Interviewer: What chemical problem does this site pose?

Designer: The target, a DUF4397 domain-containing protein from the Bacteroidota/Chlorobiota group, presents strands and loops rich in aliphatic and aromatic side chains, alongside a few charged ones. A nanobody has to cover the greasy surface without burying those charges unpartnered. All structures and outcomes here come from computation, not from measurement.

Interviewer: The target sequence is: MANTINVKQCDNELIILAYQGSASFELCRILSGNYNSVNVNINIYPGQFQGTLLLDGINIGLNGNYNIALAPGIYSLIGLCVDWGGPQACAFSLNGVGVSMITTGASIGLFAYTAPVTLTV

The starting nanobody is: QVKLQESGGGLVQPGGSLRLSCASSVPVSKIITMGWYRQAPGKQRELVAGITKSGFTYYADSVKGRFTISRDDAKNTVFLQMNSLTTEDTAVYYCNAYHVEDPELGEYWGQGTQVTVSS

Predicted structure:
Amino acid sequence: MANTINVKQCDNELIILAYQGSASFELCRILSGNYNSVNVNINIYPGQFQGTLLLDGINIGLNGNYNIALAPGIYSLIGLCVDWGGPQACAFSLNGVGVSMITTGASIGLFAYTAPVTLTV
Amino acid sequence: QVKLQESGGGLVQPGGSLRLSCASSVPVSKIITMGWYRQAPGKQRELVAGITKSGFTYYADSVKGRFTISRDDAKNTVFLQMNSLTTEDTAVYYCNAYHVEDPELGEYWGQGTQVTVSS
């Protein structure tokens, strides 16, 4: 089954963790500075996971299409949004559906996160 | 449940140093953010410093250049090195952590350790 994560806002850091049973791992991490724009599509397809997709856009804009291989199965994803100071922004969608953000209320550090969302590969 | 235990507080003269420790019951390498907050009498609790799972550090403006947060994965401990202390740093210091446990995000606090800066 083809799956797409689209990241539309990130300031400064979006971490997406994946859980499957007792195992957990970092699926991807997206970094963006105050002056960067983000429009990233991450395509998830069946295959062997090759480690965290790291997209470092702190000093440049992030646009484009990327790929992650994951073994077939059912995963729970948690998005985590971290601010290093300054403006806060974090938004992504899974398969065209925006994922709701829950604020921590922090003015710096972990400022938002998501409830678990299901990813079926 | 994540349990956090602070240590290292105490009485110190202005210009002195202290090192706070926060031991965690779970691997600190898996904790999303750990950090220190402080609360002085009559004031709201405020961020002092934090460190992310990836090792990025951040600080309140009032402590930048004087305080350093670090993490020791082998000891499951986060440290706050506090230098050039002033009476304005007098507060109870609390360790804080955000941790995802299967896959629920939780926020955890220690009991606090007193730091008193006075001549």

How do they meet?

Designer: The binder's CDR1 and CDR3 cover a hydrophobic patch around target Leu80 and Leu110, while CDR2 reaches target Glu13, Glu26 and Trp84. Each step changes the best nanobody so far, called the parent, and is compared with it.

Interviewer: What does Tyr58Arg/Pro103Ile do?

Designer: It ranks far worse. In the parent, Tyr58 in CDR2 lies against target Ile108 and Gly109, and Pro103 in CDR3 against target Tyr19, Ser76, Ile78 and Pro116. The variant cannot be placed reliably, so neither change can be blamed alone.

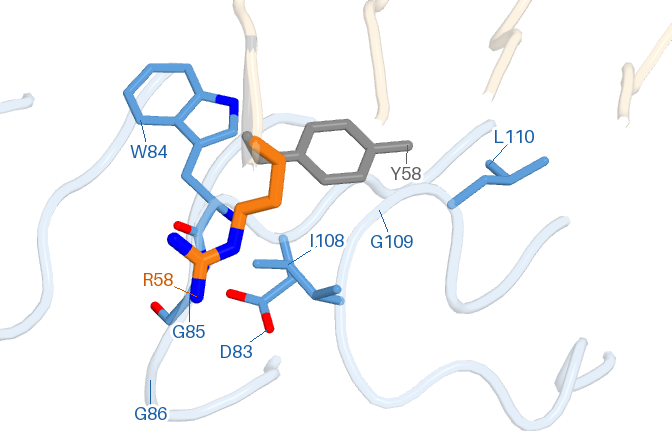
Tyr58Arg overlaid on the parent's pose near target Trp84 and Ile108, with the old side chain gray, the new one orange and target residues blue. Dashes in these pictures mark polar contacts in a single prediction; a bond that most other predictions lack is treated as absent in the text.

Interviewer: And Ser54Asp/Tyr58Gln, both in CDR2?

Designer: This also scores far below the parent, with no dependable pose. Ser54 hydrogen-bonds to target Glu13, so aspartate might bring two negative charges together, while glutamine gives up the ring at 58. Either could matter.

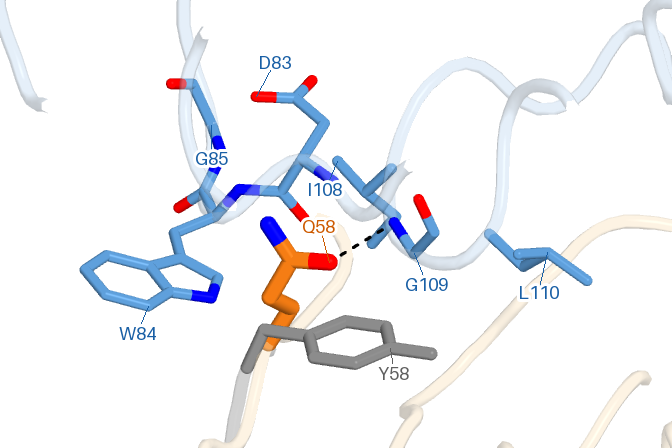
Tyr58Gln beside target Trp84, Ile108 and Gly109.

Interviewer: How about Tyr58Trp/Asp102Asn?

Designer: It ranks better and becomes the parent. Trp58 keeps the tyrosine's contacts and adds target Val82 and Trp84, plausibly because its larger ring spans more hydrophobic surface. Position 102 in CDR3 only grazes the target either way. Elsewhere, binder Thr52 gains a hydrogen bond to target Glu13, and binder Phe56 reaches target Leu31 and Ile58. The contacts point to tryptophan, but this step cannot separate the changes.

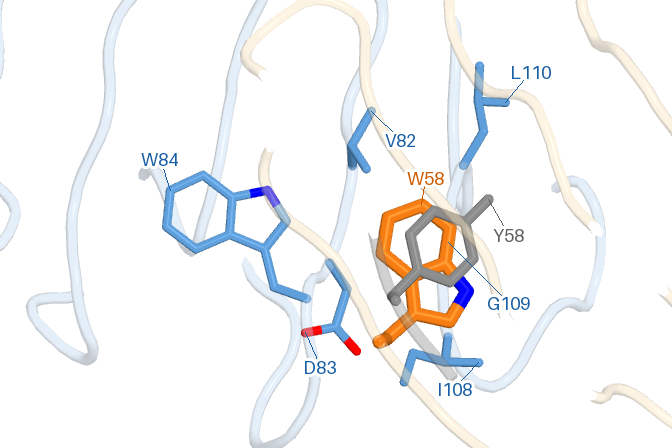
Tyr58Trp with target Val82, Trp84, Ile108 and Gly109.

Interviewer: What happens with Phe56Leu/Leu105Tyr?

Designer: The pair is predicted to impair binding severely. Phe56 in CDR2 sits against target Leu31, Ile58 and Trp84, and Leu105 in CDR3 against target Leu80, Leu110 and Tyr113. Shrinking one and enlarging the other may spoil either fit, but there is no trustworthy structure to tell us.

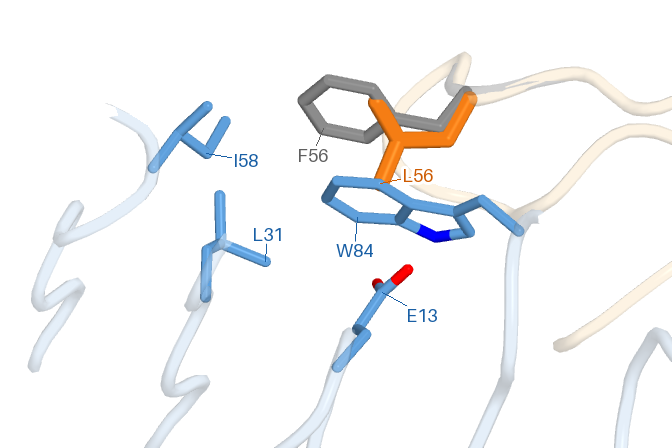
Phe56Leu overlaid on the parent's pose near target Leu31, Ile58 and Trp84.

Interviewer: And Leu105Met alone?

Designer: That ranks worse. Methionine keeps target Leu110 and Tyr113 but loses Leu80, and some CDR2 contacts go too, including Thr52's hydrogen bond. Branched leucine seems to fill this spot better than a flexible chain.

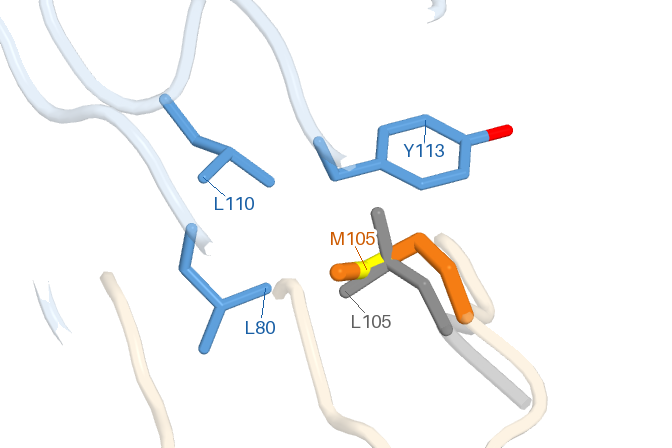
Leu105Met among target Leu80, Leu110 and Tyr113.

Interviewer: What about Thr52Ile in CDR2?

Designer: It is expected to be a much weaker binder. Threonine bonds to target Glu13 and touches Val82, whereas isoleucine has no hydroxyl to offer. The pose shifts, Ile52 ends up against target Arg29 and Leu54, and binder Lys53 loses its salt bridge to target Glu26. The hydroxyl may help hold the loop in register.

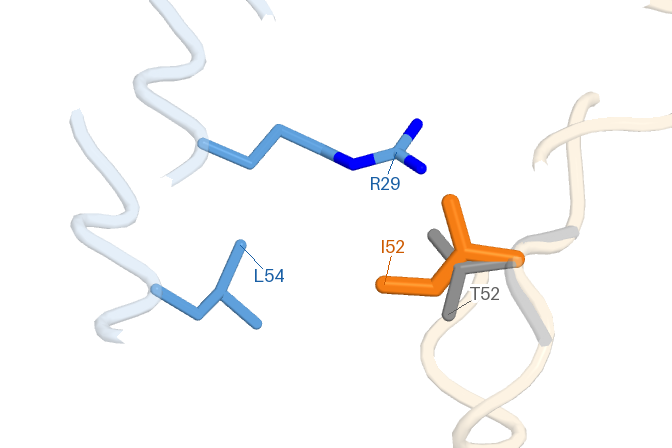
Thr52Ile near target Arg29 and Leu54, with the parent overlaid on the new pose.

Interviewer: How does Val100Ile in CDR3 fare?

Designer: It scores below the parent. Valine nestles among target Leu17, Tyr19 and Leu80, with a backbone hydrogen bond to that tyrosine. Isoleucine picks up target Ile78 but loses Leu17 and the bond, as though the extra carbon nudges the backbone away.

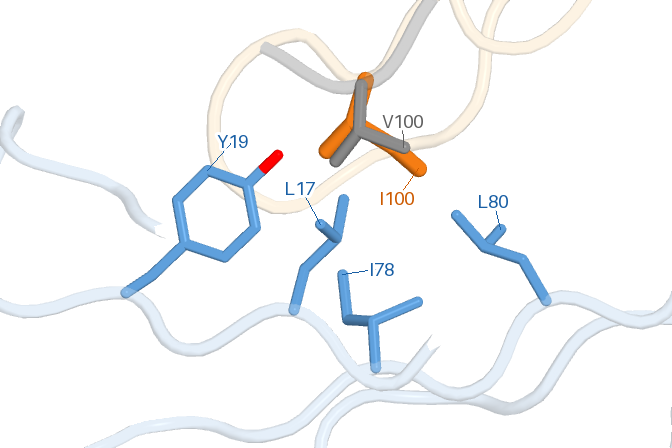
Val100Ile among target Leu17, Tyr19, Ile78 and Leu80.

Interviewer: And Ser54Gly?

Designer: It is predicted to improve binding and is carried forward. The contacts don't explain why: serine hydrogen-bonds to target Glu13 and Arg29, while glycine hardly reaches them. Perhaps glycine allows a more comfortable backbone shape.

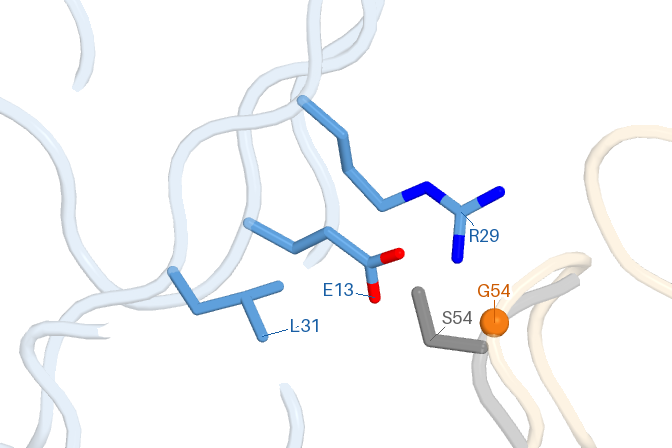
Ser54Gly beside target Glu13, Arg29 and Leu31.

Interviewer: What comes of Ile32Leu/Gly54Tyr?

Designer: It ranks far worse, and its placement is uncertain. Ile32 in CDR1 rests on target Leu80 and Leu110. Leucine branches differently, and tyrosine adds considerable bulk near target Glu13 and Arg29, but their effects cannot be separated.

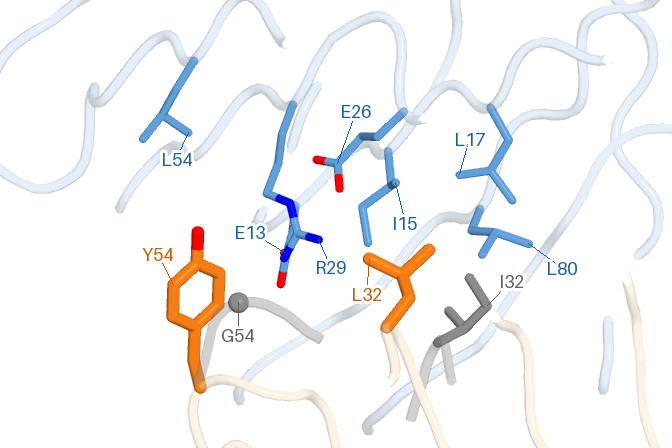
Ile32Leu/Gly54Tyr with target Glu13, Arg29 and Leu80.

Interviewer: And Gly54Arg/Phe56Lys?

Designer: This variant is predicted to bind worse. Arg54 brings positive charge close to target Arg29, and Lys56 keeps target Trp84 but loses Leu31 and Ile58. Binder Thr52 also loses its hydrogen bond. Both repulsion and reduced hydrophobic burial could contribute.

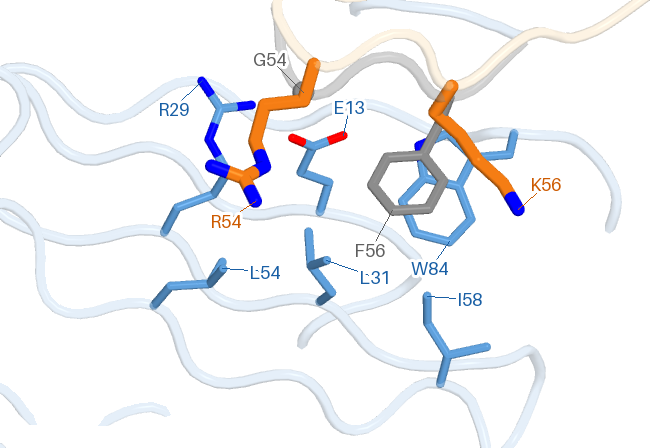
Gly54Arg/Phe56Lys with target Arg29, Leu31, Ile58 and Trp84.

Interviewer: What does Gly54Asn do?

Designer: It scores far below the parent. Unlike glycine, asparagine hydrogen-bonds to target Glu13 and Arg29, yet binder Thr52 loses its own bond to that glutamate. A side chain here may disturb the loop by more than its bonds repay.

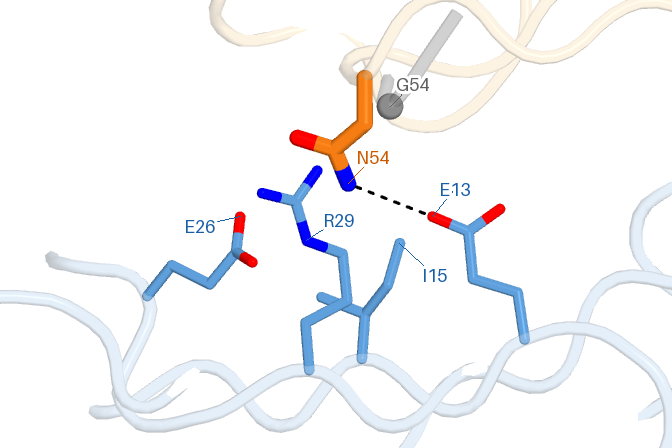
Gly54Asn beside target Glu13 and Arg29.

Interviewer: How about Thr52Val/Thr57Ser?

Designer: Predicted binding is much worse, and no reliable pose emerges. Valine has threonine's shape without the hydroxyl for target Glu13, whereas Thr57 in CDR2 only brushes target Trp84. That makes position 52 the likelier cause, though it isn't isolated.

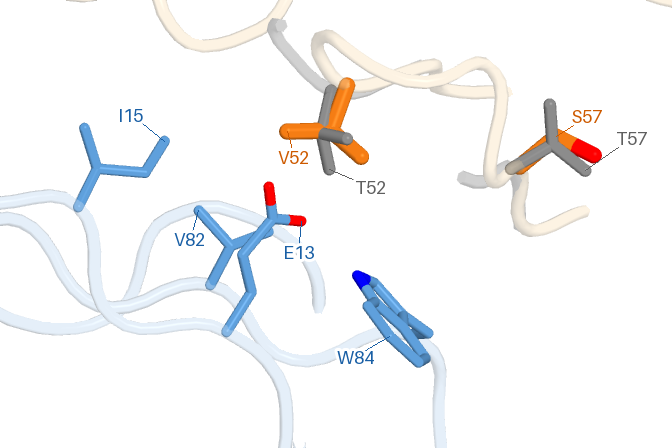
Thr52Val/Thr57Ser overlaid on the parent's pose near target Glu13, Val82 and Trp84.

Interviewer: And Phe56Leu by itself?

Designer: It ranks far worse. The contacts with target Leu31, Ile58 and Trp84 give way to one with target Leu54. Hydrophobicity alone appears insufficient here, and the broad, flat ring probably matters.

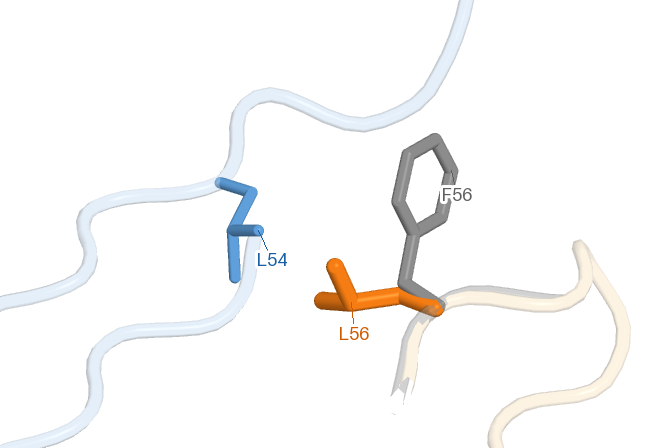
Phe56Leu near target Leu54, with the parent overlaid on the new pose.

Interviewer: What happens with Thr52Ser?

Designer: It is expected to be a stronger binder and becomes the parent. Serine gives up threonine's packing against target Glu13 and Val82 but keeps the hydrogen bond, and binder Gly54 gains a backbone bond to the same glutamate. Removing the methyl group may let the loop settle around the carboxylate.

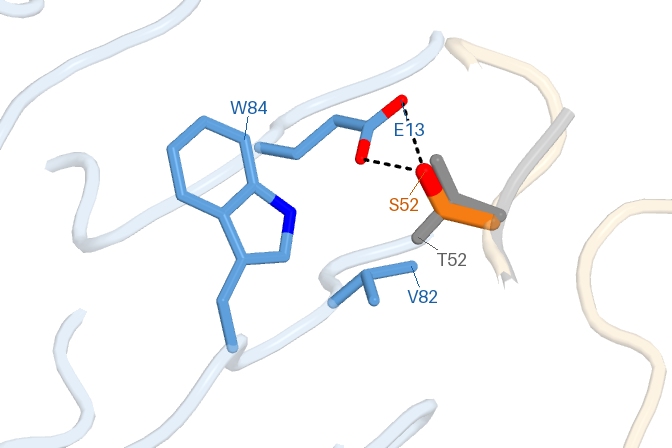
Thr52Ser with target Glu13, Val82 and Trp84.

Interviewer: And next door, Lys53Asn?

Designer: It ranks about level, so the parent stays. Lysine touches target Ile15 and forms a salt bridge with target Glu26, but lies near the positive target Arg29. Asparagine instead hydrogen-bonds to that arginine, and binder Gly54 loses its backbone bond. The gains and losses may cancel.

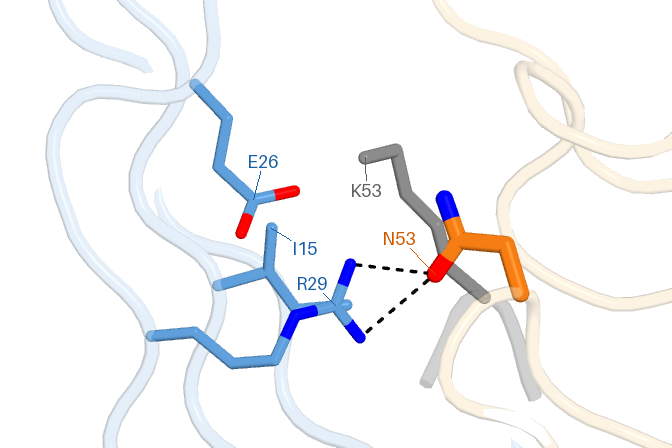
Lys53Asn among target Ile15, Glu26 and Arg29.

Interviewer: What about Thr33Tyr in CDR1?

Designer: That is predicted to impair binding greatly. Threonine sits against target Val82, and tyrosine may simply be too large for the space, although without a credible pose this remains a guess.

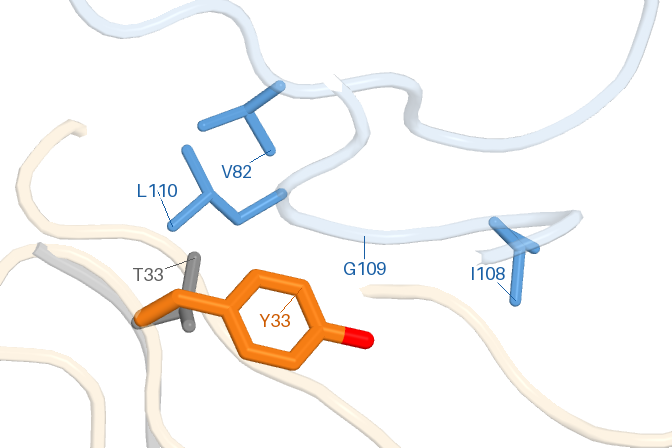
Thr33Tyr overlaid on the parent's pose near target Val82 and Leu110.

Interviewer: How does Ile32Val compare?

Designer: It scores about the same and isn't kept. Both side chains reach target Leu80, so isoleucine's extra carbon seems dispensable.

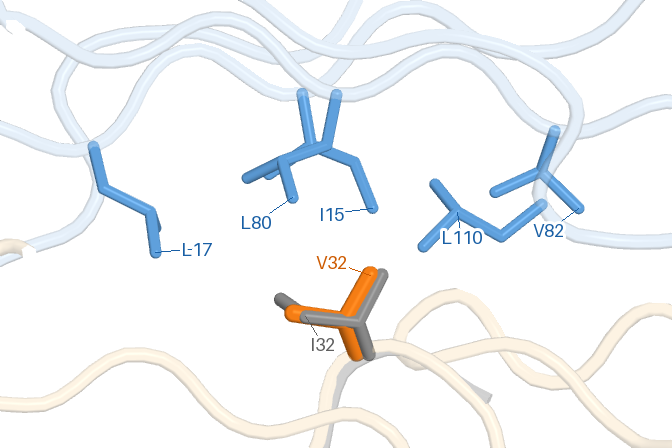
Ile32Val near target Leu17, Leu80 and Leu110.

Interviewer: And Asn102Asp, restoring the starting residue?

Designer: The ranking is essentially unchanged, and Asn102 stays. Either residue merely skims target Tyr19. This suggests that tryptophan supplies the gain from Tyr58Trp/Asp102Asn.

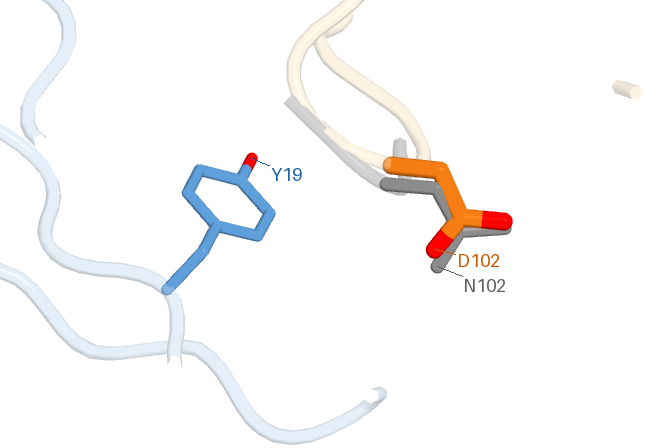
Asn102Asp beside target Tyr19.

Interviewer: Which design is best overall?

Designer: The one carrying Thr52Ser/Ser54Gly/Tyr58Trp/Asp102Asn, which ranks far better than the start and has a confidently predicted interface. Its sequence is: QVKLQESGGGLVQPGGSLRLSCASSVPVSKIITMGWYRQAPGKQRELVAGISKGGFTWYADSVKGRFTISRDDAKNTVFLQMNSLTTEDTAVYYCNAYHVENPELGEYWGQGTQVTVSS

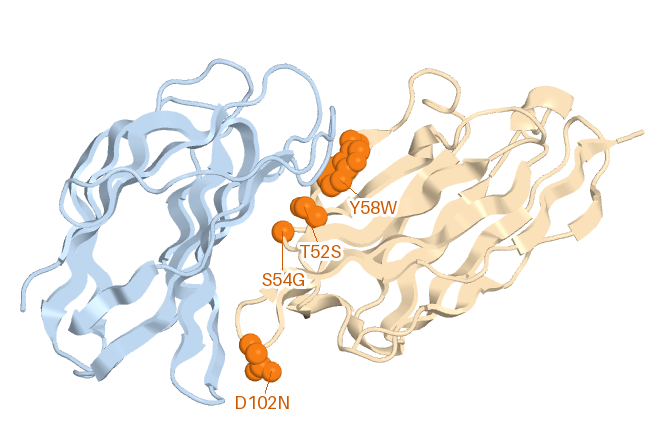
The final complex, with the target pale blue, the binder pale orange and side chains that differ from the start as orange spheres.

Interviewer: So what does this target want from a binder?

Designer: The predictions favor a CDR2 that pairs small residues with large rings. Serine at 52 and glycine at 54 offer a hydroxyl and a backbone hydrogen bond to target Glu13, while phenylalanine at 56 and tryptophan at 58 cover the hydrophobic surface around target Trp84.

In CDR3, they favor valine at 100, with its backbone bond to target Tyr19, and leucine at 105 against target Leu110 and Tyr113. Binder Tyr98 and Pro103 add packing, though neither is changed on its own. In CDR1, compact side chains at 32 and 33 suit target Leu80 and Val82. Binder positions 32, 53 and 102 tolerate the alternatives tried singly.

The predictions argue against removing the hydroxyl at 52, adding a side chain at 54, losing the ring at 56 and probably at 58, or adding bulk at 33 or 100. An extra hydrogen bond or a larger hydrophobic group seems to help only when the neighboring contacts can accommodate it.